# Nanobody variants against a bacterial killer protein

Target, bacterial killer protein: MIKSFKHKGLKQLFEKGITSGVLAQDAERINDRLQAIDAANEIGELNRQIYKLHPLKGDREGYWSITVRANWRITFQFINGDAYILNYEDYH

Starting nanobody (numbered sequentially, not by an antibody scheme): QLQLVESGGGLVQAGGSMRLSCAASGSVTDYMDGWHRQAPGKQRELVAAILKSFAWYDDSVKGRFTISRDNTKNTVYLQMNSLKVEDTAVYYCARFVLNIRGFAYWGQGTQVTVSS

Predicted starting complex, target first:
Amino acid sequence: MIKSFKHKGLKQLFEKGITSGVLAQDAERINDRLQAIDAANEIGELNRQIYKLHPLKGDREGYWSITVRANWRITFQFINGDAYILNYEDYH
Amino acid sequence: QLQLVESGGGLVQAGGSMRLSCAASGSVTDYMDGWHRQAPGKQRELVAAILKSFAWYDDSVKGRFTISRDNTKNTVYLQMNSLKVEDTAVYYCARFVLNIRGFAYWGQGTQVTVSS
């Protein structure tokens, strides 16, 4: 289950269906990925080709990344079936 | 405290195989294990990670390297096949404690040298 967010736009979308904190063209893709993260009991359930699931490195070790579009990613910690500190980021 | 000790490194010819072991003494609860490598003059890079039964591989080693874990021996392995000269590096195992703050335990490293 999703337990916490860093990004307000993700939180509003997930909890209330409010799209104003994300690009309208991305809202459906973002919500689908949020639902998948919320439903996952193990990280491997998020290993879908279009998600490009990978662990983060350096100061972000312990975090995972899945792709929404182009360089835009949802990042999160995944601990015992729960997801924390969800953020929405542009990767360079 | 948790200590990690790598073993199994050495010299091998290109196309060969090698298995690295990382024995952990002590225990932590929720964690992810990884193998990192650092070649001379390069930044350390994560090449494989394992969280419970899920294994992830960097594209540079996918299909050649296999990470596995034996929980009864508290040991993580890296099986390296079809080795290339560019795989030459110091290999480090790491155990990352999964919590809000995050913290990693690192081994001392083991040298892998692949000769042509």

All structures and binding effects described here were predicted by computation, and none was measured.

(1) The first candidate carried F54→N in the binder's CDR2, where phenylalanine lay against target residues I43, G44, N47, L53 and W64. Computed binding went down sharply, and the complex could not be modelled reliably. A small polar amide was probably a poor substitute for a ring covering this largely hydrophobic patch.

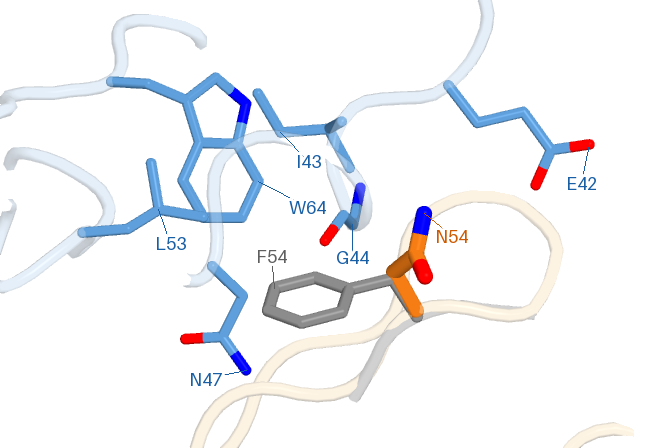
F54→N laid onto the earlier pose near target I43, L53 and W64, with the old side chain gray, the new one orange and target residues blue. Each close-up shows one of several predicted models, with close polar atoms joined by dashes; a bond that most other predictions lack is treated as absent in the text.

(2) D30→N changed a CDR1 aspartate that touched target I79 and hydrogen-bonded to target N80. Computed binding went down, leaving the binder's placement uncertain. Asparagine is nearly the same size, so the charge or stronger hydrogen-bond acceptance of aspartate may have mattered.

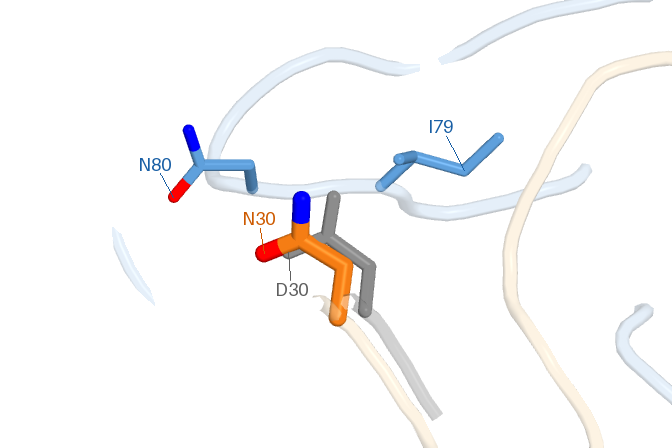
D30→N beside target I79 and N80.

(3) In CDR2, W56→L replaced a tryptophan resting on target H54 and P55. Computed binding fell steeply, and no dependable model of the complex emerged. Leucine is hydrophobic too, but likely could not replace the broad, flat face that tryptophan offers to histidine and proline rings.

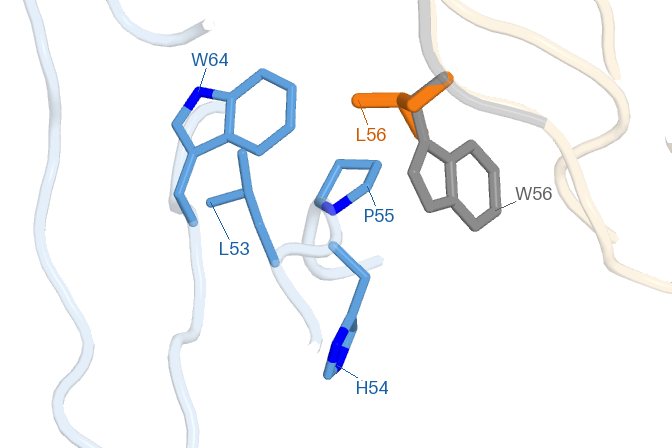
W56→L laid onto the earlier pose, with target H54 and P55.

(4) The swap F96→I altered a CDR3 phenylalanine that contacted target E61 and G62. Computed binding went up, and this candidate became the best design so far. Isoleucine kept only the contact with target E61. The smaller, branched side chain may have fitted more comfortably against this loop, although the contacts alone did not explain the gain.

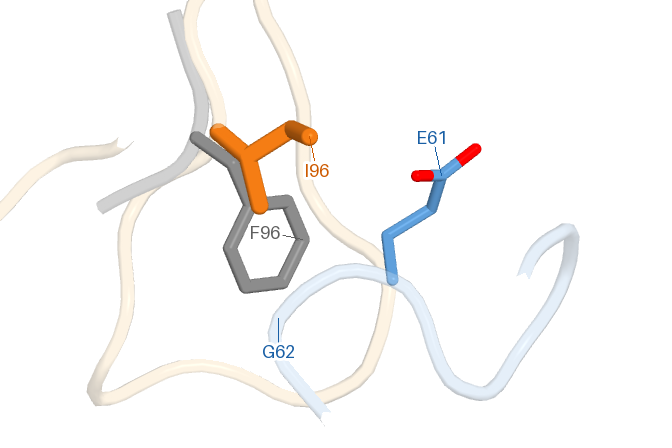
F96→I next to target E61 and G62.

(5) With I96 carried forward, K52→F replaced a CDR2 lysine that hydrogen-bonded to target N80. Computed binding dropped. The phenylalanine only grazed N80, and binder L51 lost its contact with target W64. The swap apparently gave up a polar interaction without finding a surface for the ring to cover.

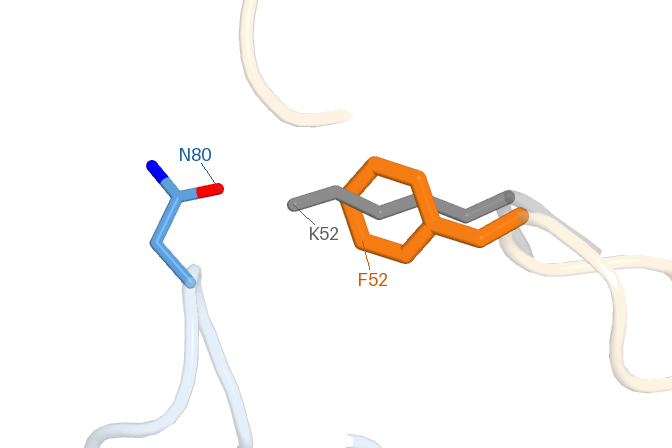
K52→F near target N80.

(6) W56→Y put a different aromatic residue in place of the tryptophan on target H54 and P55. Computed binding went far down, with no trustworthy placement of the binder. Tyrosine retains a ring and a hydrogen-bond donor, which suggested that tryptophan's size or shape was important.

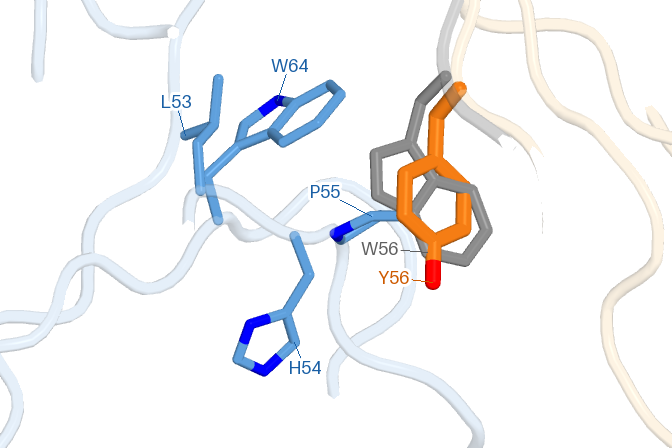
W56→Y with target L53, H54, P55 and W64.

(7) Next came L98→Y in CDR3. In the best design so far, this leucine touched target G62 and I79 and made a backbone hydrogen bond to target Q77. Computed binding went down. Tyrosine still touched G62 and I79 and hydrogen-bonded to the G62 backbone, while binder W56 gained contact with target W64. The bond to Q77 was gone, however, perhaps because the larger ring shifted the binder's backbone.

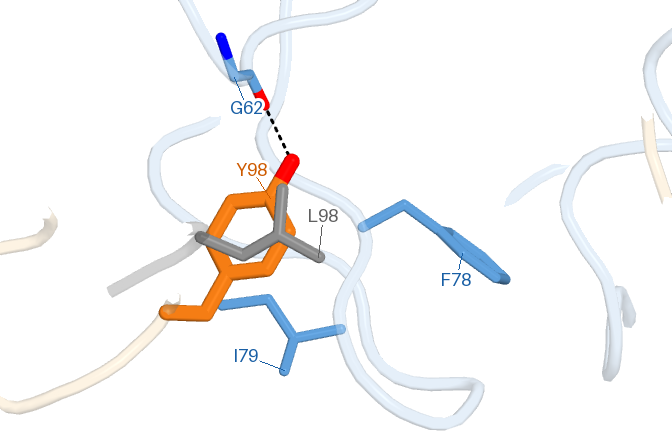
L98→Y among target G62, F78 and I79.

(8) W56→K placed a flexible, charged side chain where tryptophan had met target H54 and P55. The result was a large fall in computed binding and an unresolved binding arrangement. Lysine probably lost the ring packing, and its charge would be costly to bury.

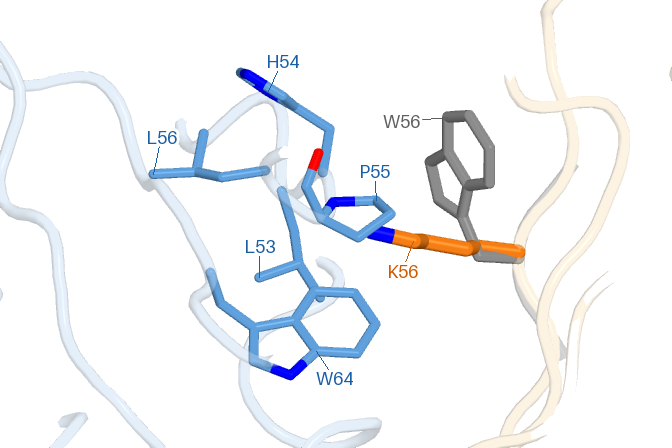
W56→K laid onto the earlier pose, near target H54, P55 and L56.

(9) L98→G removed the side chain that lay on target G62 and I79, at the position with a backbone bond to target Q77. Computed binding went down heavily, and the complex was too uncertain to read contacts from. Glycine likely sacrificed hydrophobic packing and also made CDR3 more flexible.

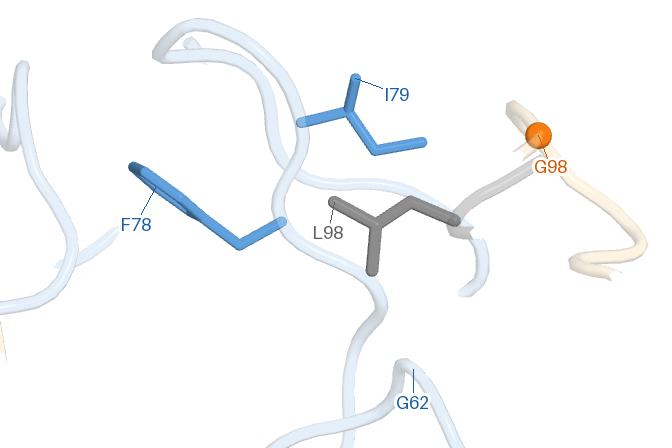
L98→G with target G62, F78 and I79.

(10) With W56→F, a single nonpolar ring stood in for the tryptophan against target H54 and P55. Computed binding dropped sharply, and the binder could not be placed with confidence. Being both aromatic and hydrophobic was apparently not enough at this position.

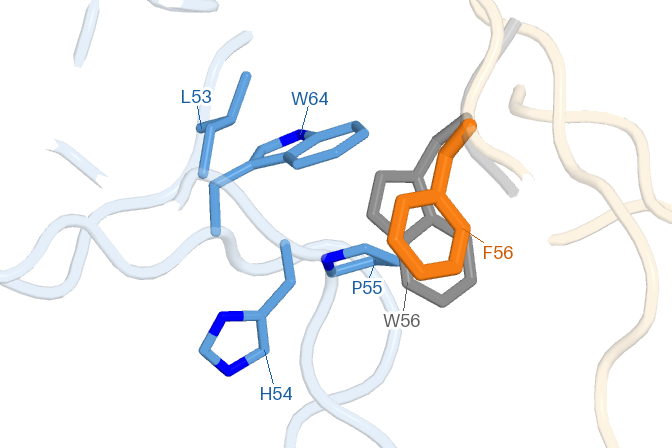
W56→F beside target H54 and P55.

(11) This candidate combined F54→T and L98→I. Binder F54 had covered target I43, G44, N47, L53 and W64, while binder L98 had engaged target G62, I79 and Q77. Computed binding went down by a wide margin, without a reliable structure. Loss of the F54 ring was a plausible cause, given the first candidate, but the two swaps could not be separated.

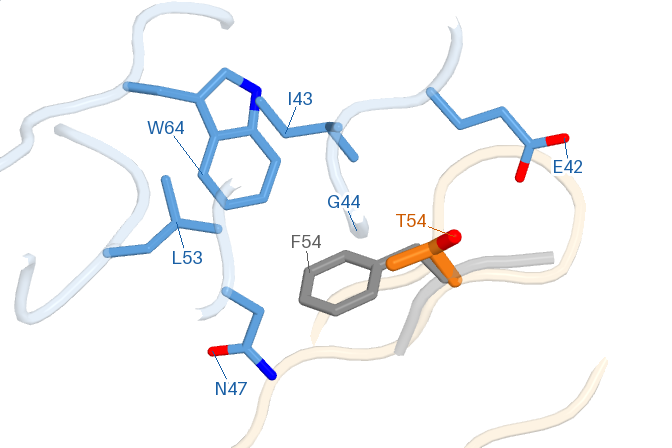
F54→T laid onto the earlier pose, near target I43, L53 and W64.

(12) R101→P changed a CDR3 arginine that only brushed target D59 and Y63. Computed binding rose, making this the best design so far. Proline settled against target Y63, and the neighbouring binder residue G102 gained a backbone-to-backbone hydrogen bond with target E61. Because proline restricts the backbone, it may have held CDR3 in a shape that suited this target loop.

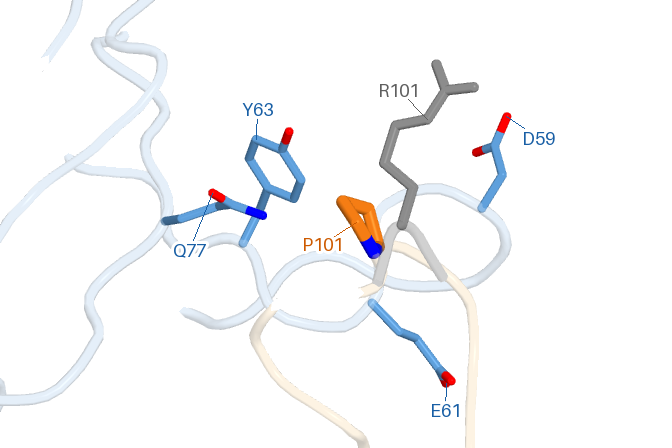
R101→P with target D59, E61, Y63 and Q77.

(13) W56→Y was tried on the design now carrying I96 and P101, where tryptophan still lay on target H54 and P55. Computed binding again went down steeply. This time tyrosine was modelled against the same two residues, so the contacts did not account for the loss. Its smaller ring may have covered them less completely.

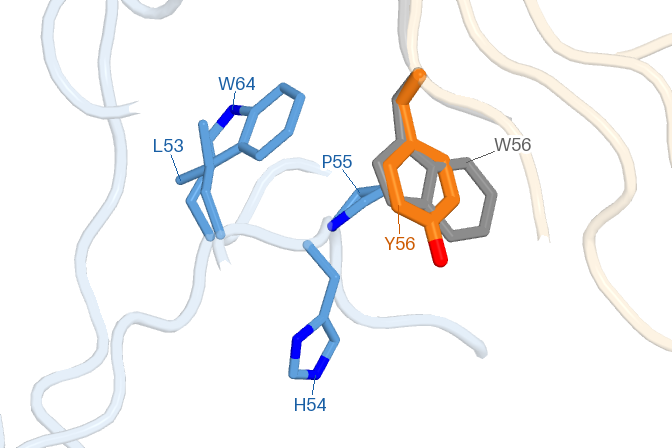
W56→Y near target H54, P55 and W64.

(14) K52→D in CDR2 and N99→T in CDR3 came together. The lysine had hydrogen-bonded to target N80, and the asparagine had only glancing contact with target I79. Computed binding went up, and both swaps were carried forward. Binder D52 just reached target E42, T99 stayed at the fringe of target I79, and binder L98 regained contact with target G62. Such light contacts did not explain the improvement. A small adjustment of the loops was possible, but neither swap could be credited alone.

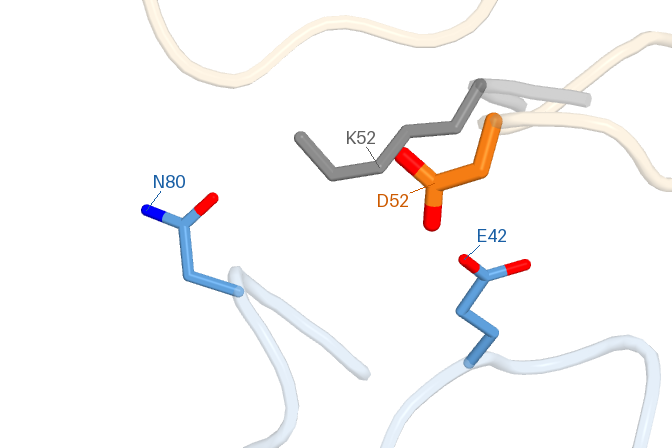
K52→D with target E42 and N80.

(15) I96→R introduced a positive charge where isoleucine touched target E61. Computed binding declined. Arginine kept that contact and formed a salt bridge with E61, and binder T99 came to rest on target I79. However, the hydrogen bonds from binder H36 to target E61 and from binder D30 to target N80 disappeared, as did the contact of binder L46 with target P55. Accommodating the long side chain seemed to cost more than the charge pair returned.

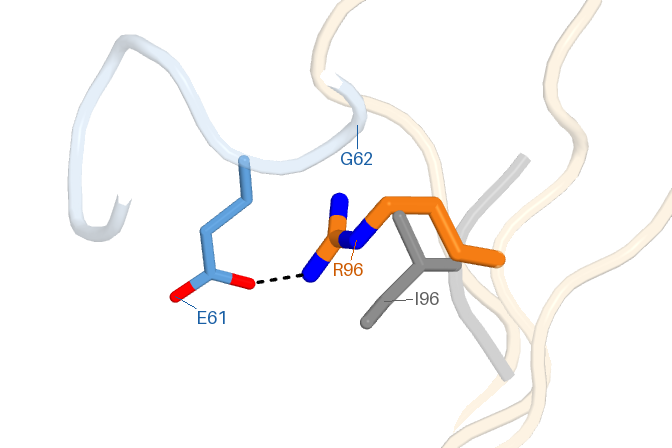
I96→R beside target E61 and G62.

(16) In CDR1, M32→Y replaced a methionine lying against target W64. Computed binding went down a long way. Tyrosine touched target W64 and G62 and hydrogen-bonded to the G62 backbone, and binder L46 gained contact with target K57. These additions left the loss unexplained, though a rigid ring may have crowded a space that suited flexible methionine.

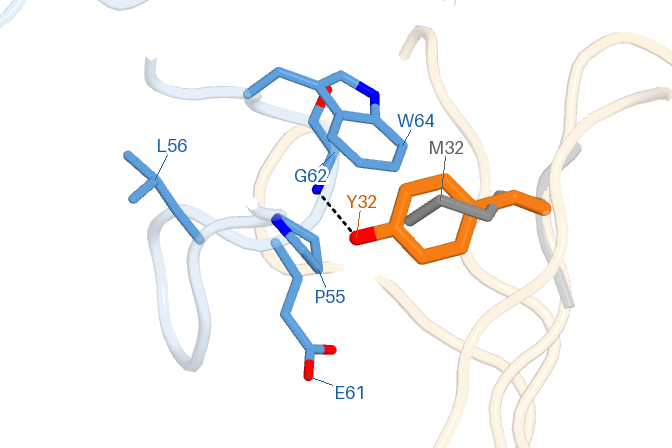
M32→Y among target P55, G62 and W64.

(17) F54→Y added a hydroxyl to the ring covering target I43, G44, N47, L53 and W64. Computed binding stayed about level, and the swap was not kept. Tyrosine preserved all those contacts and added a hydrogen bond to target N47. The ring probably did most of the work, with the new bond roughly repaying the hydroxyl's lost contact with water.

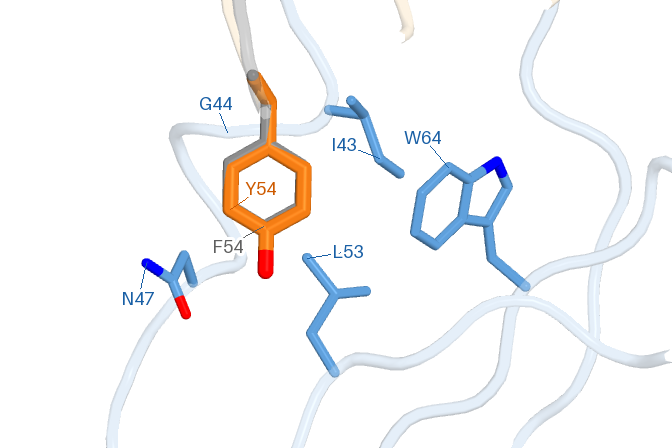
F54→Y with target I43, G44, N47, L53 and W64.

The best design overall was candidate 14, which carried K52→D, F96→I, N99→T and R101→P. Its computed binding was far above that of the starting nanobody, and its interface was predicted with confidence.

Final nanobody: QLQLVESGGGLVQAGGSMRLSCAASGSVTDYMDGWHRQAPGKQRELVAAILDSFAWYDDSVKGRFTISRDNTKNTVYLQMNSLKVEDTAVYYCARIVLTIPGFAYWGQGTQVTVSS

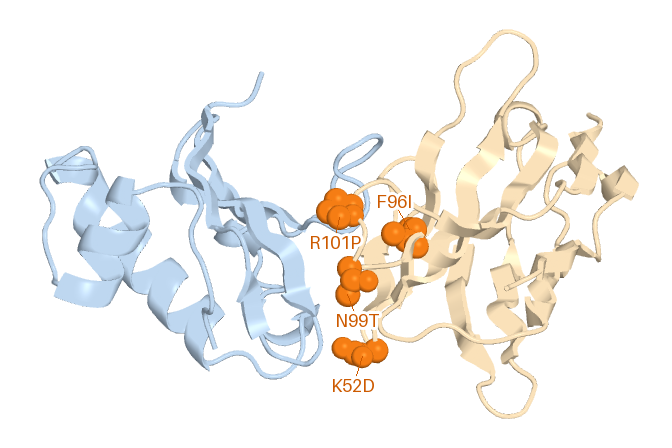
The whole final complex, with the target pale blue, the binder pale orange and the side chains that differ from the start as orange spheres.

For this target, the predictions favored an interface built on two aromatic residues in CDR2. Binder position 54 needed a ring, either phenylalanine or tyrosine, over the patch around target I43, L53 and W64. Position 56 needed tryptophan against target H54 and P55, since every replacement tried was far worse. In CDR1, the predictions preferred methionine at 32 against target W64 and aspartate at 30 beside target N80.

In CDR3, they favored compact nonpolar side chains: isoleucine at 96 against target E61, leucine at 98 against target G62 and I79, and proline at 101 against target Y63. Hydrogen bonds accompanied this packing in the final model, linking binder H36 and G102 to target E61, binder L98 to target Q77, and binder S53 to target E42. Binder D52 and T99 were supported only as a pair.

The predictions argued against shrinking the CDR2 aromatics, placing glycine at binder position 98, or using bulky rings at 32, 52 or 98. They also gave little reason to pursue an extra polar interaction for its own sake: the new hydrogen bonds from tyrosine at 32, 54 and 98 and the salt bridge from arginine at 96 all came without any rise in computed binding.